# Designing a minibinder for LSm1

The target is U6 snRNA-associated Sm-like protein LSm1 from Chlorophyta.

Target sequence: MAAVPLGAGAGAPPAPPQLDYPPPGTALVEELDKKLLIQLRDGRKIIGVLRSFDQFANLVLEEAVERIIVGAQYSDIPLGMYLLRGENLVLMGQLDPNHEAPPGMRLVAEPVIREALRAEREEARLRGTMRARFDFLEME

Starting binder: NNLGFYIFFNGDFVYVKDSEENKKFYKQAKKEIKKLKKEGKTEDAEILEMVLEVMEEYFGEELKDLQ

Structure prediction before any mutation:
Amino acid sequence: MAAVPLGAGAGAPPAPPQLDYPPPGTALVEELDKKLLIQLRDGRKIIGVLRSFDQFANLVLEEAVERIIVGAQYSDIPLGMYLLRGENLVLMGQLDPNHEAPPGMRLVAEPVIREALRAEREEARLRGTMRARFDFLEME
Amino acid sequence: NNLGFYIFFNGDFVYVKDSEENKKFYKQAKKEIKKLKKEGKTEDAEILEMVLEVMEEYFGEELKDLQ
């Protein structure tokens, strides 16, 4: 008897067997008319009210905003009615109406958050360079 | 409050339903991030890091012992 071939895909986390896996469009019916937080692949956070969806999780949101968070500061930038492509979704969940912003965060104006975002990105770029130097000392 | 959410990762659509599944997912994802970086799959690792960041922002108290 020939040996059974072993295709070894190492691990994505196993889906638990008792999780309900309806098609995405079916699951999203329960989310209609609810305010959702959506994390996109490009790093943006979108918040808006779900008004429609299709089987590919393409979404139409109303009263949508882009939420920009830097440190303890945030700002919500209006987008209005906004279409999201399902392929760009990373995470989607209902916002708690009593805790729309994470605890301890302070609302600031758009110019303030934009400058903070630029500063954070510049620090991360420089820290990536500095971190590579220090990682040499730690990894070895 | 119901804090379930949907995760879209590696072509999978997974609903994480309650706080025990949140903790389990968090632990597994931290391990998976290290593995993905070791395999050179930086984009996938960054996507999971975004998920964990959102979880820490909104569920941080629940997850503090795992951070």

All structures and changes in binding described here are computed predictions, not measurements.

## 1. F8V

Binder F8, on strand 1, packs against target L89, V90 and M92 and pairs its backbone with V90. What does valine do here?

Result: The candidate ranks lower than its parent, the starting design. The model finds no reliable placement, perhaps because valine is too small for this hydrophobic patch.

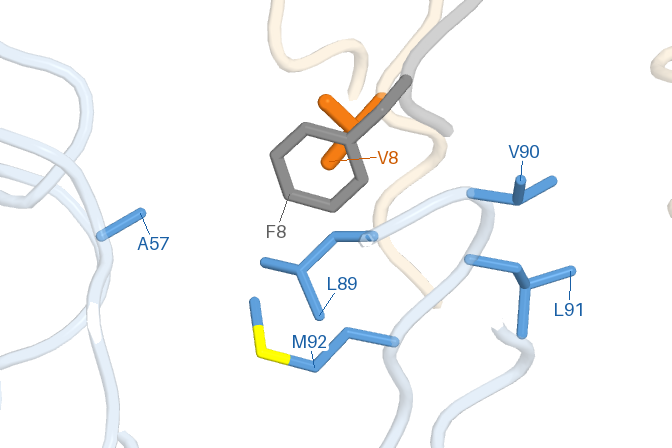
F8V near target L89, V90 and M92, with the old side chain gray, the new one orange and target residues blue. Throughout, dashed lines are the polar contacts of just the one model drawn; the text goes by what most predictions agree on, which may be fewer bonds.

## 2. G4S, I47D, V51A

Binder loop residue G4 grazes target G93 and Q94. On helix 2, I47 contacts target R41 and V90, and V51 meets L91. How does a more polar set fare?

Result: The ranking is about level, so the parent stays. S4 makes a backbone hydrogen bond to target Q94 and D47 a salt bridge to R41, while A51 hardly reaches L91. Polar gains may offset lost packing.

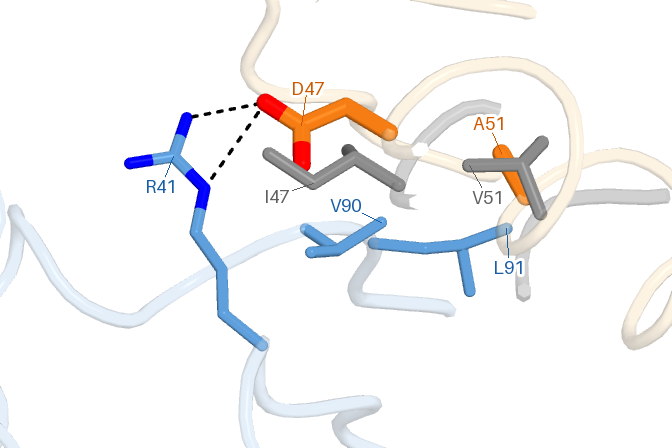
I47D and V51A near target R41, V90 and L91.

## 3. Y15F, I47W

Binder Y15, on strand 2, has no stable target contact, while I47 rests on target R41 and V90. What follows from these aromatic replacements?

Result: The candidate is less likely to bind, by the model, and has no dependable pose. Tryptophan may crowd the site, though Y15F could contribute.

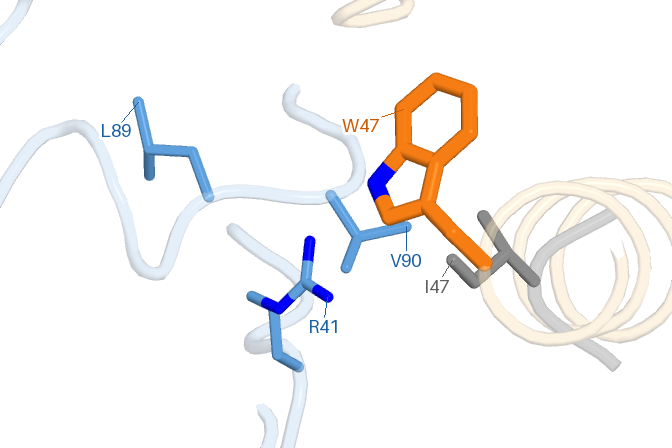
I47W near target R41, L89 and V90.

## 4. F8M, K35H, V51F

Binder F8 and V51 cover target L89 through M92, and K35, on helix 1, brushes target A10. What happens when all three change?

Result: The prediction is roughly a tie, and the parent stays. The binder docks differently, with M8 and F51 around target F53 and D54 and H35 making no steady contact. The tie therefore says little about the original site.

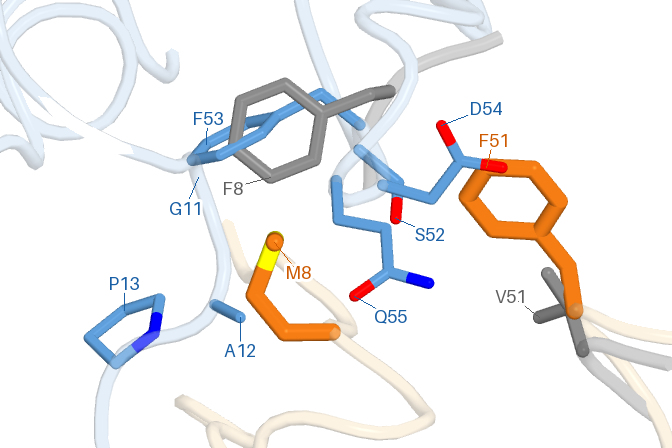
F8M and V51F near target F53 and D54, with the old binder overlaid on the new pose.

## 5. F13M

Binder F13, on strand 2, lies against target P24 and A27. Does methionine suit this spot?

Result: The candidate comes out far ahead in the prediction and becomes the parent. In a shifted pose, M13 packs against target L6 and P24 and forms a backbone hydrogen bond with V4. Binder F8 and G11 also engage target L6. A flexible hydrophobic side chain probably lets the target's N-terminal segment settle alongside the strand.

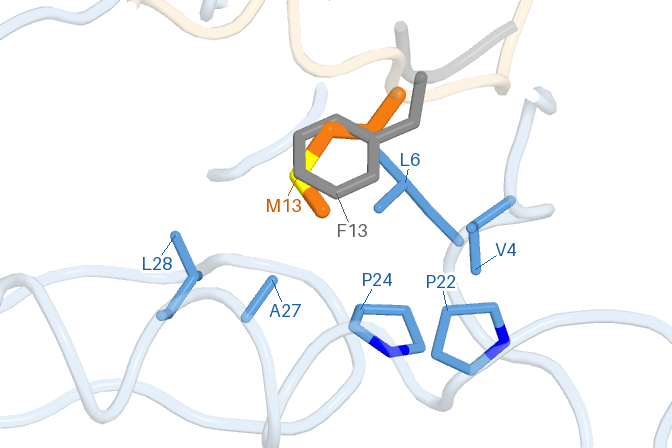
F13M near target V4, L6 and P24.

## 6. L3M, D12W, M13A

Binder L3 touches target Q94, D12 touches A3, and M13 holds V4, L6 and P24. How does this trio of changes fare?

Result: It ranks far lower. The pose shifts, M3 and W12 move to target D96 and A15, and A13 has no lasting contact. Losing methionine's grip is a plausible cause, though not an isolated one.

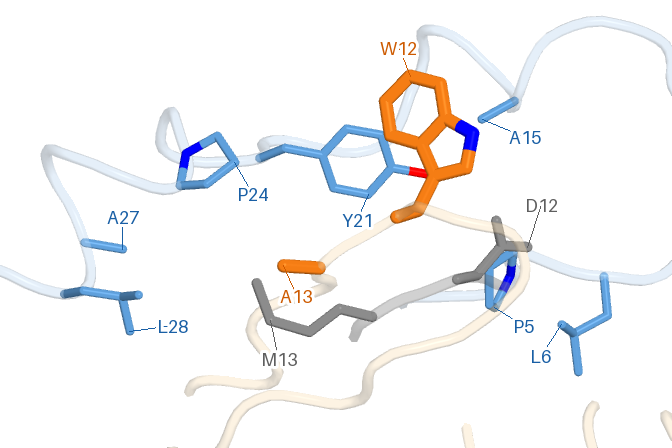
D12W and M13A near target L6, A15 and P24.

## 7. Y6V, Y15V

Binder Y6, on strand 1, hydrogen-bonds to target A27 and E31 and packs against L28, E31 and M92. Y15 skims target M1. What do two valines do?

Result: They are expected to hurt. The pose shifts, V6 keeps only target M92, and V15 grazes A27. Valine probably lacks the reach and hydroxyl needed to engage the target helix.

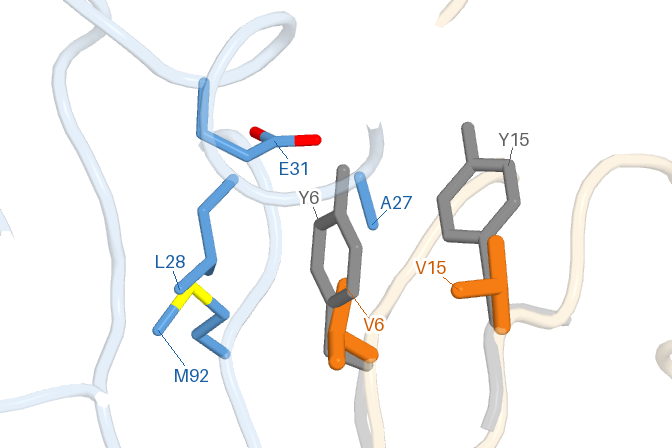
Y6V and Y15V near target A27, E31 and M92.

## 8. I7V, I47D, M50L

Binder I7 lightly contacts target V90 and L91. I47 rests on target R41 and V90, and M50 on Q39, G43 and V90. Where does this combination rank?

Result: It outperforms the parent in silico, and all three changes carry forward. D47 forms salt bridges with target R41 and R133, L50 packs against Q39, R41, R131 and F134, and V7 remains peripheral. Aspartate plausibly suits these arginines, but it also appeared in level candidate 2, so the credit stays with the group.

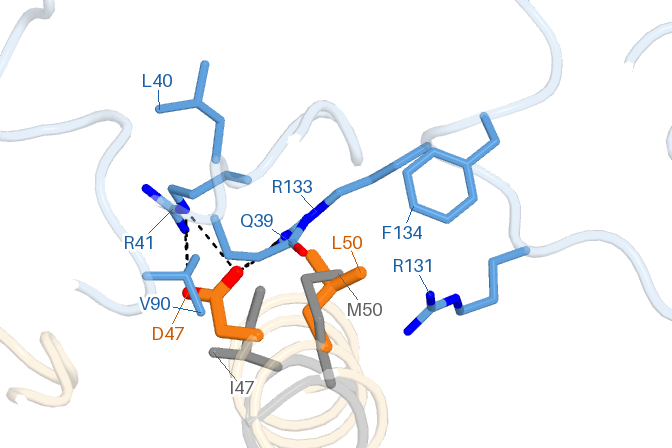
M50L and I47D near target Q39, R41, R131, R133 and F134.

## 9. V14I, E57I

Binder V14, on strand 2, contacts target M1 and A3. E57, on helix 2, forms a salt bridge with target K45. What do two isoleucines do?

Result: This candidate is more likely to bind, by the model, and becomes the parent. I14 keeps target M1, I57 packs against I69 and M105, and binder E53 takes over the K45 bridge. The pair seems to add hydrophobic contact without sacrificing the charge pairing.

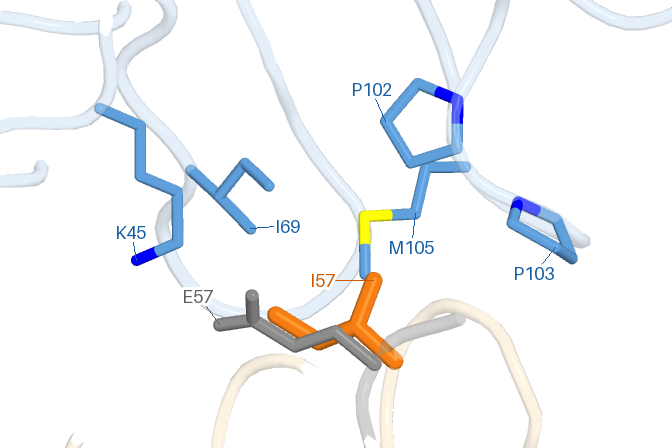
E57I near target K45, I69 and M105.

## 10. V16M, E53W, Y58W

Binder V16 touches target M1, and E53 pairs with K45. Y58 packs against target L37, P102 and P103 and hydrogen-bonds to R67. How do larger side chains fare?

Result: They come out far behind in the prediction. The pose shifts: M16 loses contact, W53 meets target L137, and W58 moves toward Q39 and L91. Lost polar anchors may be responsible.

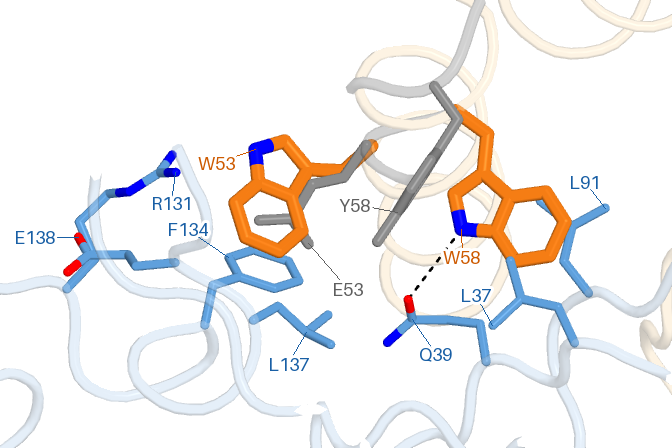
Y58W and E53W near target Q39, L91 and L137, with the old binder overlaid on the new pose.

## 11. L50F

Binder L50 sits among target Q39, R41, G43, R131 and F134. What is the effect of an aromatic ring here?

Result: The candidate ranks far lower. F50 contacts only target R41 and V90, and binder E46 loses its hydrogen bond to target A132. The ring probably fits this space less well than leucine.

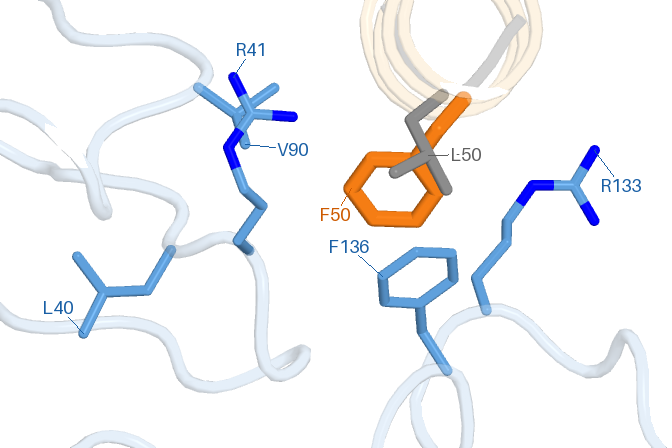
L50F near target R41, V90 and R133, with the old binder overlaid on the new pose.

## 12. G4Y, Y6M, V51Y

Binder G4 grazes target G93 and Q94, V51 grazes V90 and L91, and Y6 hydrogen-bonds to A27 and E31. What comes of redistributing tyrosines?

Result: The candidate underperforms heavily in silico. In a shifted pose, Y4 adds little and Y51 meets target L91. M6 still packs but lacks tyrosine's side-chain hydrogen bonds, which may explain part of the drop.

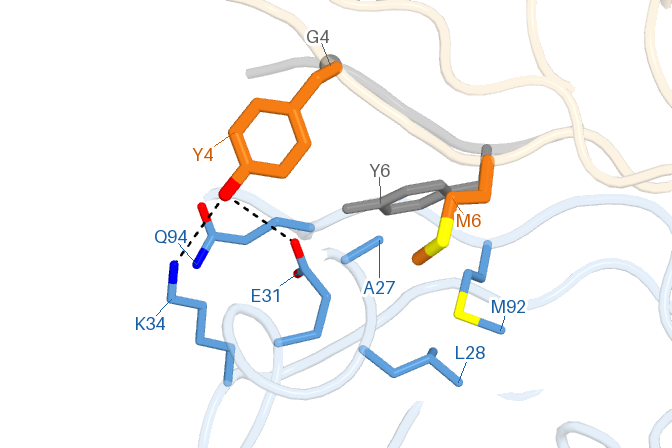
Y6M and G4Y near target A27, E31, M92 and Q94.

## 13. E53L

Binder E53, on helix 2, forms a salt bridge with target K45. How does leucine compare?

Result: This change is expected to hurt greatly. The pose shifts, L53 touches target L137, and binder E46 loses its contacts with target R131, A132 and R133. The salt bridge likely helps position the whole helix, consistent with candidate 10.

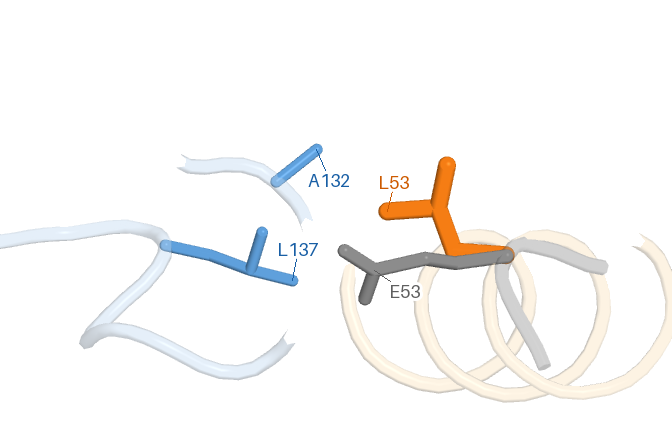
E53L near target A132 and L137, with the old binder overlaid on the new pose.

## 14. F5T, E49F

Binder F5, on strand 1, rests on target L91, and E49, on helix 2, pairs with R131. What does changing both do?

Result: The candidate falls behind in the prediction. T5 still touches target L91, but F49 finds no steady partner, and the pose shifts. Losing the charge pair may loosen the helix, since binder E46 also lets go of target R131 through R133.

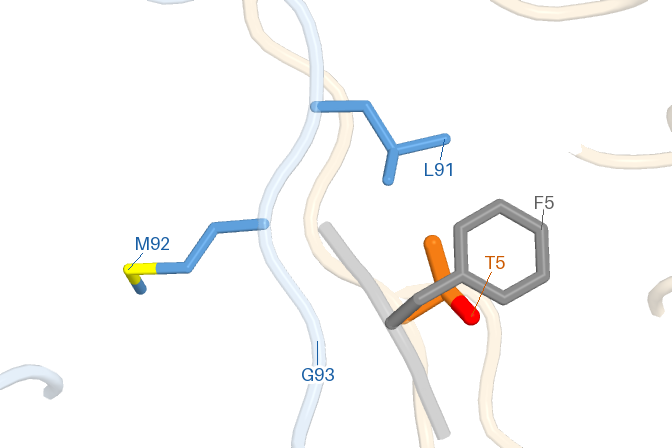
F5T near target L91, M92 and G93.

## 15. F5M, Y6M, L50S

Binder F5 touches target L91, Y6 engages A27, E31 and M92, and L50 contacts Q39, R41, G43, R131 and F134. How do two methionines and a serine fare?

Result: By the model, this candidate is much less likely to bind. Both methionines keep packing, but S50 only hydrogen-bonds to target Q39. Losing leucine's bulk and tyrosine's hydroxyl could both matter.

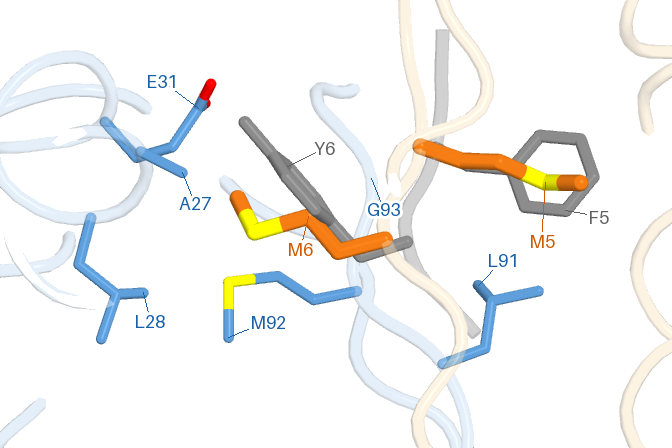
Y6M and F5M near target A27, E31, L91 and M92.

## 16. F25K

Binder F25, on helix 1, packs against target M1. What does lysine do here?

Result: The candidate ranks far lower. K25 makes no stable target contact, and binder L50 loses target R131. A charge probably suits M1 poorly, though these few contacts hardly explain so large a drop.

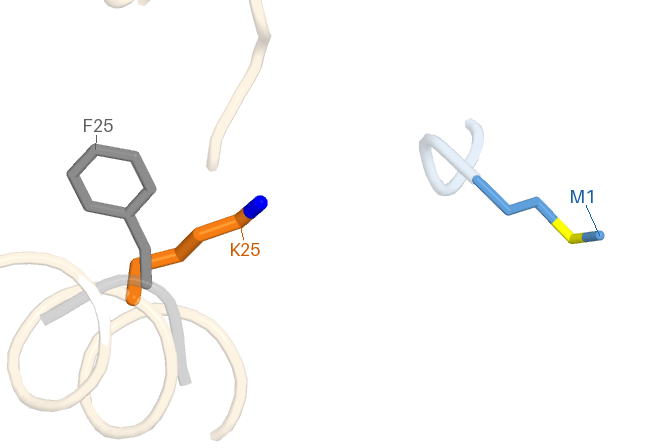
F25K near target M1.

## What the predictions favor

The best design is candidate 9, which carries I7V, F13M, V14I, I47D, M50L and E57I. It ranks far above the start, with a confidently predicted interface.

Final binder: NNLGFYVFFNGDMIYVKDSEENKKFYKQAKKEIKKLKKEGKTEDAEDLELVLEVMEIYFGEELKDLQ

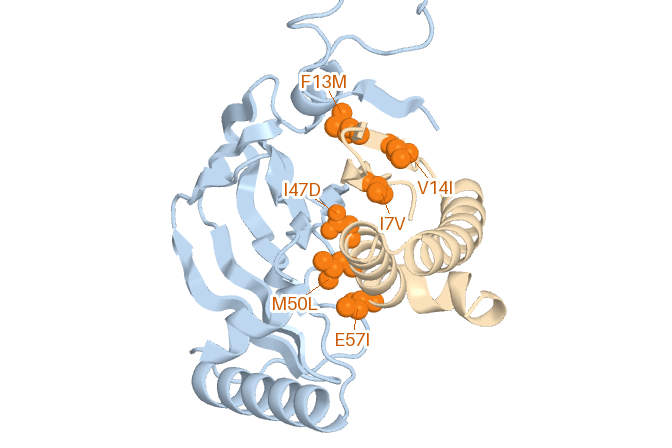
The final complex, with the target pale blue, the binder pale orange and side chains that differ from the start as orange spheres.

On binder strand 1, which pairs with target V90 and M92, the predictions favor phenylalanine at 8 for hydrophobic packing and tyrosine at 6 for hydrogen bonds to target A27 and E31. Along the target's N-terminal segment, they favor flexible methionine at binder position 13 and phenylalanine at 25.

On binder helix 2, they favor acids at 46, 47, 49 and 53, facing target R41, K45, R131 and R133, with aliphatic side chains at 50 and 57 and tyrosine at 58. Support is clearest for binder positions 8, 13, 25, 50 and 53, each changed alone.

The predictions argue against shrinking binder F8 to valine, placing an aromatic ring at 50, making 53 hydrophobic or putting lysine at 25.